User: The target is a bacterial dUTP diphosphatase: MVQSVHIRSKTANVIPAPPLNYHKLDKRVKDLFQATKGSACFDISAHVPYEGLIPIPPGERILIPTGIVFDIPEGHSVRLHPRSGMAFKKGLTLVNAEGIIDSDYVEEVFVALHNVSGKEQIVSHGERIAQAEMVRSLVYKIFQVDERPERKTSRSGGFGSTGTK

The starting nanobody, with both chains numbered sequentially, is: QVQLQESGGGLVQPGGSLRLSCAASGDISGLSRTGWYRQAPGHQRELVAVKFRTGDTKYTESVKGRFTISRDNARKMVYLQMNSLKPEDTAVYYCNALVFIKIGDFKRYEDYWGQGTQVTVSS

In silico complex, binder last:
Amino acid sequence: MVQSVHIRSKTANVIPAPPLNYHKLDKRVKDLFQATKGSACFDISAHVPYEGLIPIPPGERILIPTGIVFDIPEGHSVRLHPRSGMAFKKGLTLVNAEGIIDSDYVEEVFVALHNVSGKEQIVSHGERIAQAEMVRSLVYKIFQVDERPERKTSRSGGFGSTGTK
Amino acid sequence: QVQLQESGGGLVQPGGSLRLSCAASGDISGLSRTGWYRQAPGHQRELVAVKFRTGDTKYTESVKGRFTISRDNARKMVYLQMNSLKPEDTAVYYCNALVFIKIGDFKRYEDYWGQGTQVTVSS
Repeated sequence: MVQSVHIRSKTANVIPAPPLNYHKLDKRVKDLFQATKGSACFDISAHVPYEGLIPIPPGERILIPTGIVFDIPEGHSVRLHPRSGMAFKKGLTLVNAEGIIDSDYVEEVFVALHNVSGKEQIVSHGERIAQAEMVRSLVYKIFQVDERPERKTSRSGGFGSTGTK
Repeated sequence: QVQLQESGGGLVQPGGSLRLSCAASGDISGLSRTGWYRQAPGHQRELVAVKFRTGDTKYTESVKGRFTISRDNARKMVYLQMNSLKPEDTAVYYCNALVFIKIGDFKRYEDYWGQGTQVTVSS
């Protein structure tokens, strides 16, 4: 009788993420690239026709076009994050802290910038105004339950006492 | 909702001058930037001069010292004074206005363009 056979299956547990395809609405839209092979994020640039300039008055919240349309694979989403250079040097932050682009969104991506500086700021065509990453999204359902969940730990320094009195 | 109408183009000899005018009408309450662009045959439309709401101006390098953008807010007019004209300035010149429009709690810009006025510089 065969004693033991170590079968190391060629497993799907190390399946690379599907590609993130994108479409440029205009040939002058800046191409996307990851700065290094292991980069989690890639930059998103402003698209302003004819190498134009967009002023953002102090305190304003402005949608900036990117000219990018993502084809996000099912089960994934794209997250938009602020760039420290924009925030520190120009006082331009993301209005919504983090943009979330679901896989069924197949329209132009906009970056919502908020000018928190005390002066007008200028965004130029091709300027990197956000960074983005694709992430795997959990598929789940949300259920309301009538009974409060039971405590999952007892406190030895944690969430209150075990007694009620 | 903004309409722009250019005038003042024409044929001029090298070294000559022209003054382009742009009349704006409609709702310009969100006006943030006005400017002039040009497009020569076989070329992309390019920035010539812009004037921001703050009064700041920017010019493409090839026209600095020769062209001056100005604005008359009372008359809703934008001007481009073009001096020392060269054959390479030959193009259709477009008036442009950048206006912020409101979408919910956000603003988004819209570009408005005139129909263009031809400037031809030839001997």

All structures and binding effects here come from computation rather than experiment.

What happens when the binder's Lys107, in CDR3, changes to Tyr?

Model: Predicted affinity decreases sharply. Lys107 forms a salt bridge with the target's Glu60, lies against Ile62 and makes backbone hydrogen bonds with Arg61 and Leu63. Tyrosine gives no reliable model of the complex, so losing the charge pair is only a plausible cause.

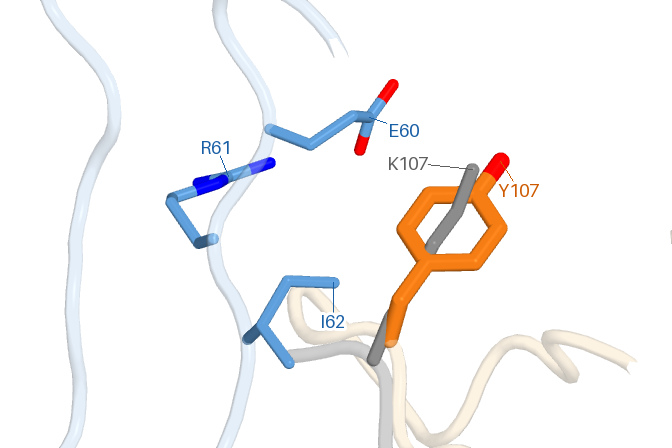
Lys107 to Tyr near Glu60, Arg61 and Ile62, with the old side chain gray, the new one orange and target residues blue. The close-ups each come from a single predicted structure, whose polar contacts are dashed; a bond that most other predictions lack is treated as absent in the text.

User: What about Arg108 to His, next door?

Model: Predicted affinity is about unchanged. Both side chains rest against the target's Leu63 and Phe110, so this contact does not seem to need arginine. The starting design remains the current lead.

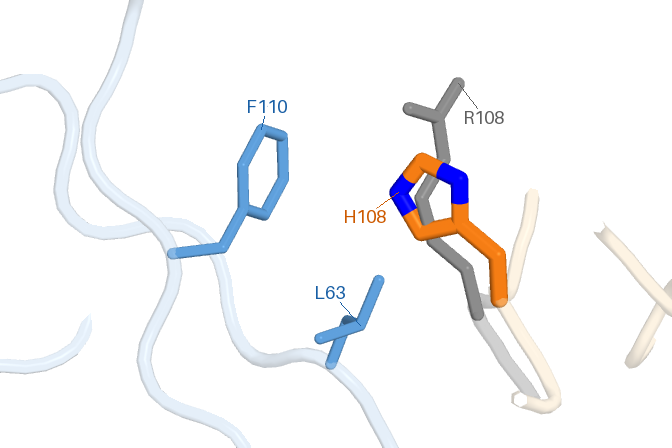
Arg108 to His beside the target's Leu63 and Phe110.

User: And Phe106 to Leu with Tyr109 to Phe, both in CDR3?

Model: Together they leave predicted affinity much the same. Leu106 keeps contact with the target's Leu63 and Val95 and adds Arg61. Phe109 still meets the target's Ile54, but loses Pro65 and, lacking a hydroxyl, the hydrogen bond to the His47 backbone. Gains and losses may cancel, and neither substitution is kept.

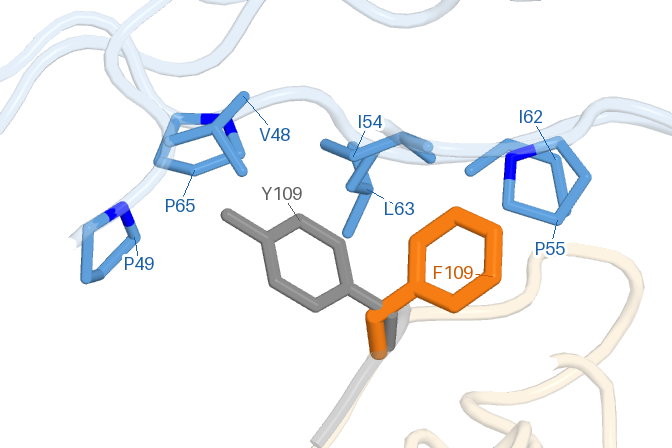
Tyr109 to Phe among target residues including Ile54, Pro55 and Pro65.

User: How does Phe100 to Leu with Lys107 to Trp fare in that loop?

Model: Predicted affinity decreases. Phe100 covers the target's Pro55 and Ile62, whereas leucine reaches only Ile62. Trp107 keeps the backbone bond to the target's Leu63 but loses the Glu60 salt bridge and lysine's other contacts. Either substitution could be responsible.

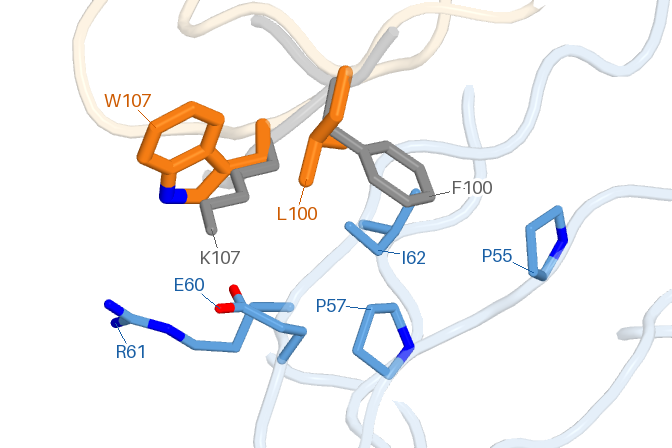
Lys107 to Trp and Phe100 to Leu near the target's Pro55, Glu60 and Ile62.

User: What does Lys58 to Tyr do in CDR2?

Model: It increases predicted affinity, and this design becomes the current lead. Both residues touch the target's Leu53, but an aromatic ring probably suits that nonpolar neighbor better than a charged chain. The binder's framework Leu47 now meets Leu53 too.

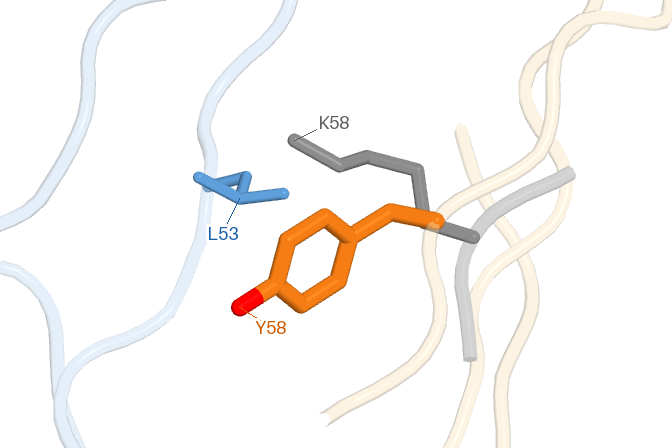
Lys58 to Tyr beside the target's Leu53.

User: And Thr54 to Ile, also in CDR2?

Model: Predicted affinity decreases relative to the current lead. Either side chain sits against the target's Glu120, but isoleucine replaces a hydroxyl with hydrocarbon, probably a poorer neighbor for a carboxylate.

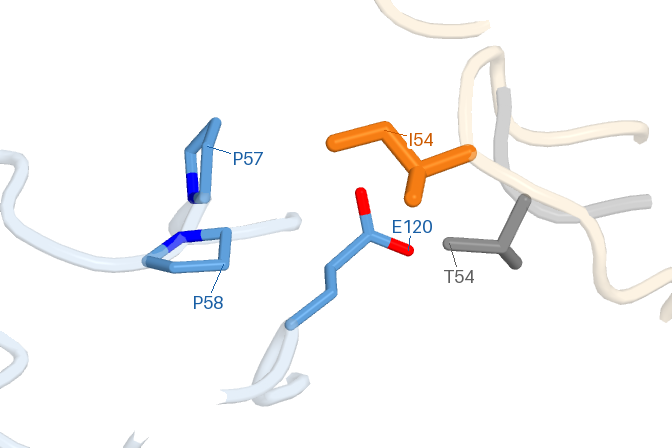
Thr54 to Ile near the target's Pro57, Pro58 and Glu120.

User: What if Lys107 changes to His?

Model: There is a decrease in predicted affinity. Histidine bonds to the target's backbone at Arg61 and Leu63, but trades the Glu60 salt bridge for a hydrogen bond and loses Ile62. A shorter, mostly neutral side chain seems unable to replace lysine here.

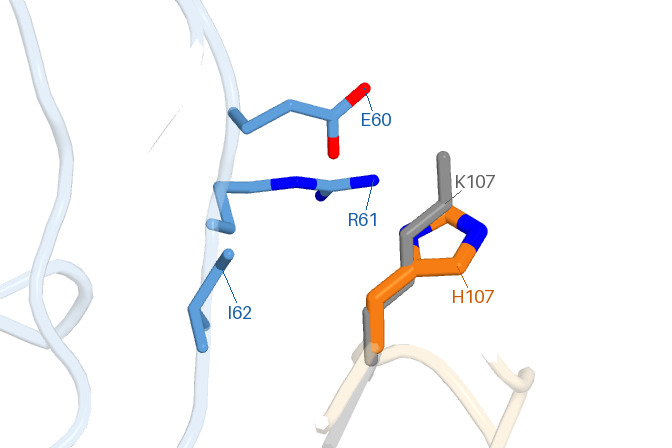
Lys107 to His near the target's Glu60, Arg61 and Ile62.

User: How about Phe106 to His?

Model: Predicted affinity decreases. Phenylalanine touches the target's Leu63 and Val95, while histidine retains only Leu63. Its polar ring may be a poor match for this hydrophobic patch.

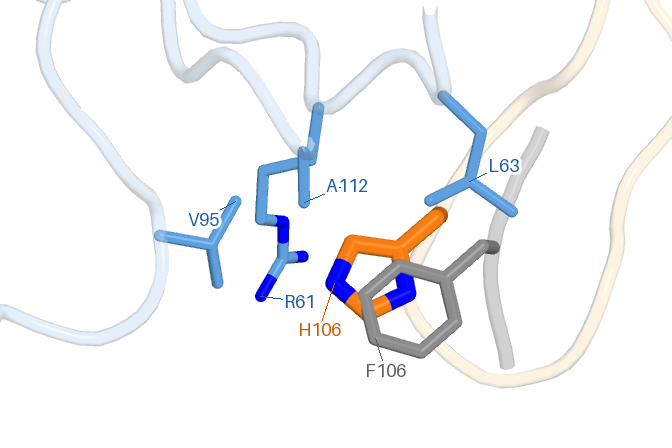
Phe106 to His near the target's Arg61, Leu63, Val95 and Ala112.

User: The next trial pairs Phe52 to Ile, in CDR2, with Lys107 to Glu. What follows?

Model: A large decrease in predicted affinity follows, and the complex cannot be placed with confidence. Phe52 normally spans the target's Leu53, Pro55 and Ile122, which isoleucine may cover less well. Glu107 would put a negative charge by the target's Glu60. Neither effect is isolated.

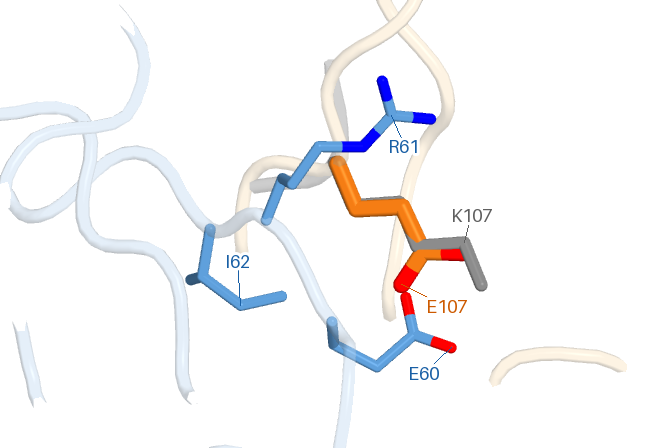
Lys107 to Glu near the target's Glu60, Arg61 and Ile62.

User: And Arg53 to Tyr with Thr54 to Asp, in CDR2?

Model: Predicted affinity decreases steeply. Arg53 only grazes the target's Pro57, and tyrosine finds no lasting contact. Asp54 brings a negative charge close to the target's Glu120. Repulsion is a reasonable suspect, although the tyrosine may contribute.

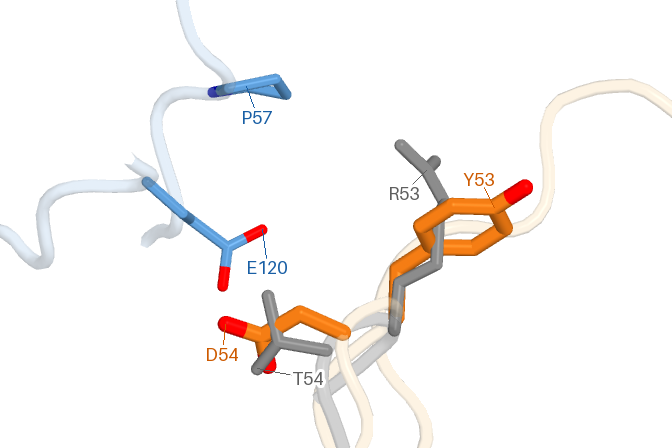
Thr54 to Asp and Arg53 to Tyr near the target's Pro57 and Glu120.

User: What comes of Leu98 to Thr in CDR3?

Model: Predicted affinity decreases greatly. Leu98 lies against the target's Pro55, and with threonine no dependable binding arrangement emerges. The smaller, more polar residue may leave this nonpolar stretch poorly covered.

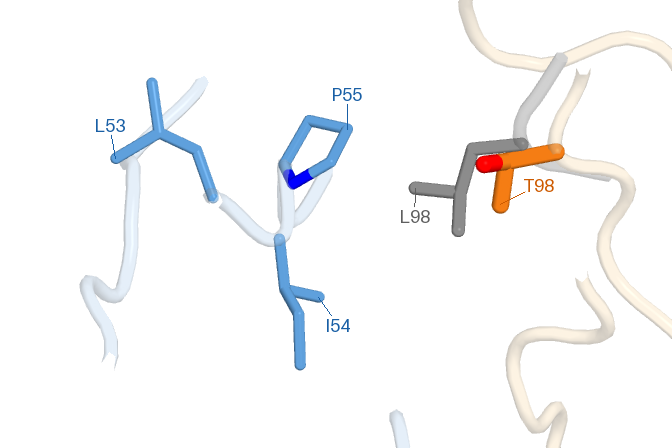
Leu98 to Thr near the target's Leu53, Ile54 and Pro55.

User: What about Phe106 to Arg?

Model: This decreases predicted affinity. Like histidine, arginine keeps the target's Leu63 and loses Val95, again suggesting that polar groups suit this spot poorly. The binder's Tyr109 also shifts from the target's Pro49 and Pro65 toward Pro55.

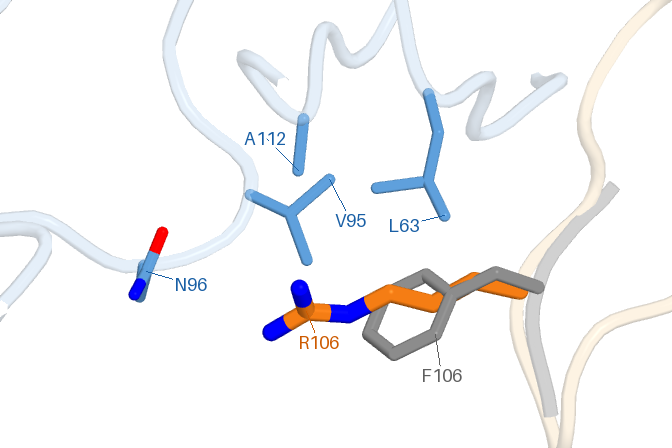
Phe106 to Arg near the target's Leu63, Val95, Asn96 and Ala112.

User: And Ser32 to Leu, in CDR1, with Phe52 to Leu?

Model: The pair decreases predicted affinity. Leu32 settles against the target's Pro55 and Pro57, where serine only brushes Pro55. Leu52 keeps the target's Pro55 and Ile122 but loses Leu53, as does the binder's Leu47. Uncovering Leu53 may outweigh the added contact, though the substitutions are not tested separately.

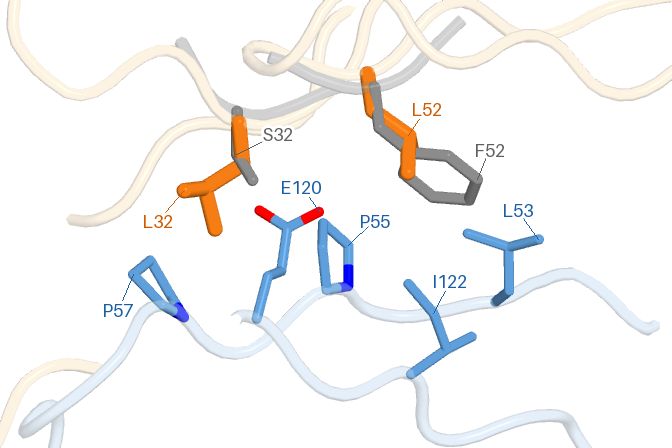
Phe52 to Leu and Ser32 to Leu near the target's Leu53, Pro55, Pro57 and Ile122.

User: What does Ser32 to Gln with Thr54 to Ser give?

Model: It gives an increase in predicted affinity, and both substitutions join Tyr58 in the current lead. Gln32 merely skims the target's Pro55 and Pro57. Ser54 keeps threonine's contact with the target's Glu120 and adds a hydrogen bond to it, although the binder's Asp56 now sits near that like charge. The new bond is a plausible contributor, but the credit belongs to the pair.

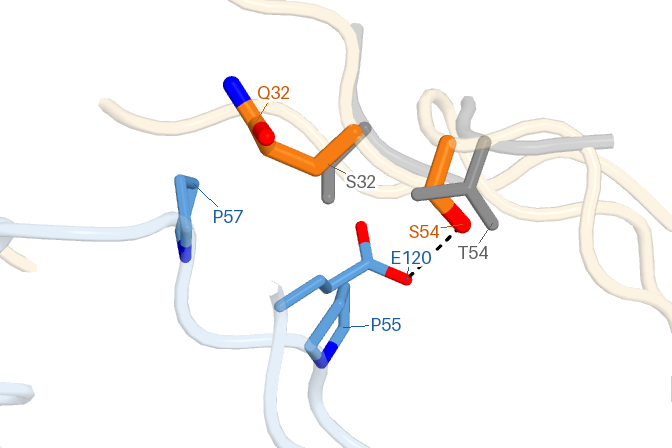
Thr54 to Ser and Ser32 to Gln near the target's Pro55, Pro57 and Glu120.

User: How does Phe100 to Met compare?

Model: Predicted affinity increases, so Met100 enters the current lead. It touches the target's Pro57, Glu60 and Ile62, just as phenylalanine does in the preceding lead, while the binder's Leu98 gains contact with the target's Ile54. Flexible methionine may fit more comfortably, but the contacts alone do not settle why.

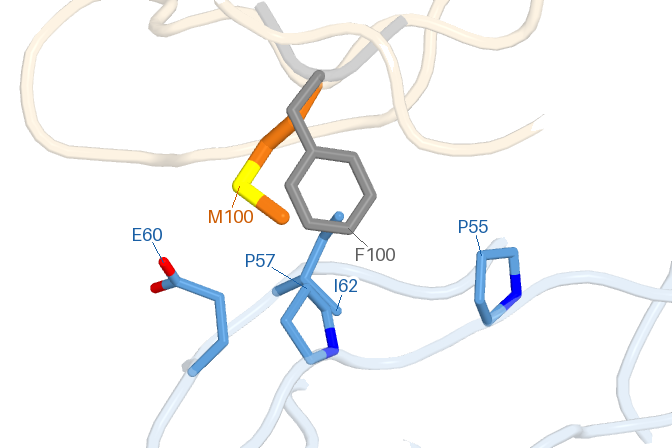
Phe100 to Met near the target's Pro55, Pro57, Glu60 and Ile62.

User: And Thr34 to Val in CDR1?

Model: Predicted affinity holds about steady. Neither of these similarly shaped residues makes a persistent contact with the target, and the current lead keeps threonine.

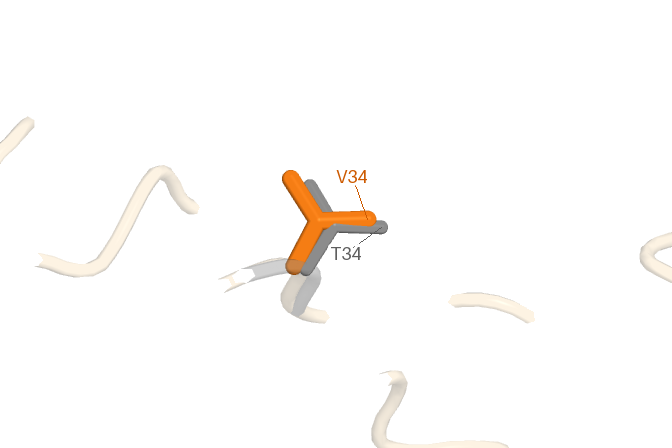
Thr34 to Val, with no target residue close enough to draw.

User: What happens with Phe106 to Ala?

Model: Predicted affinity stays about level, and the current lead stands. In this design Phe106 touches only the target's Leu63, which alanine also reaches. That suggests the earlier histidine and arginine results reflect polarity more than loss of the phenyl ring, though the background differs.

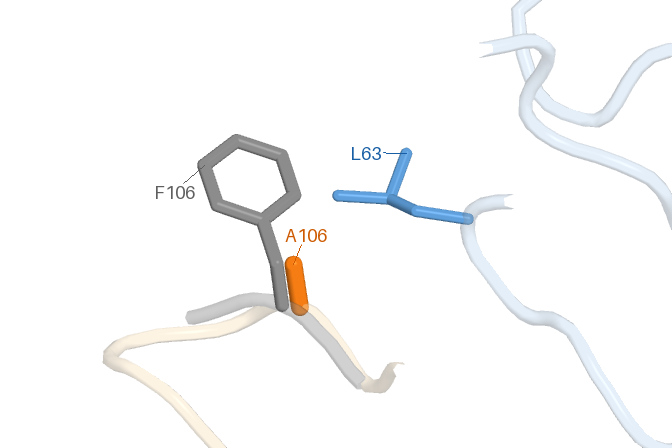
Phe106 to Ala beside the target's Leu63.

User: Which design is best overall?

Model: It combines Ser32 to Gln, Thr54 to Ser, Lys58 to Tyr and Phe100 to Met. Its interface is confidently modelled, and predicted affinity increases greatly over the start.

Its sequence is: QVQLQESGGGLVQPGGSLRLSCAASGDISGLQRTGWYRQAPGHQRELVAVKFRSGDTYYTESVKGRFTISRDNARKMVYLQMNSLKPEDTAVYYCNALVMIKIGDFKRYEDYWGQGTQVTVSS

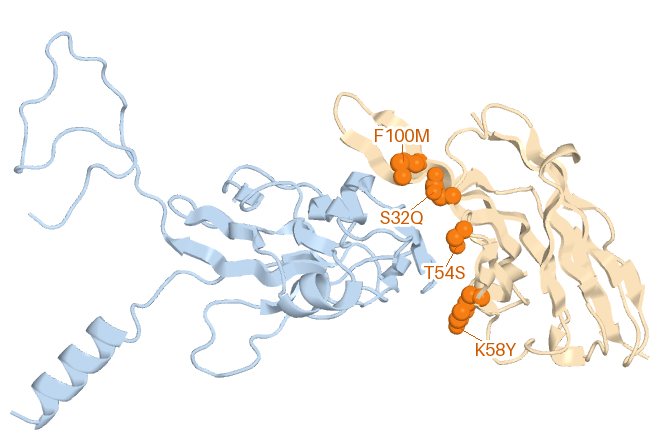
The final complex, with the target pale blue, the binder pale orange and side chains that differ from the start as orange spheres.

User: What does this target want from a binder?

Model: The predictions favor nonpolar cover for the target's strand residues Leu53, Ile54, Pro55 and Ile62, supplied by the binder's Phe52, Tyr58, Leu98, Met100 and Tyr109. Beside that surface, they favor Lys107 pairing with the target's Glu60 while its backbone bonds to Leu63, and probably a small hydroxyl-bearing residue at binder position 54 for the target's Glu120.

The binder's Arg33 bonds to the target's Leu53 backbone, and framework Tyr37, Arg45 and Trp113 meet the target's Tyr50, though no trial varies them. Binder position 106 accepts nonpolar residues of different sizes, 108 tolerates histidine and 34 tolerates valine.

In the binder, the predictions argue against replacing Lys107, putting threonine at 98, isoleucine at 54, or histidine or arginine at 106. On evidence from paired substitutions only, they also discourage aspartate at 54 and giving up the ring of Phe52.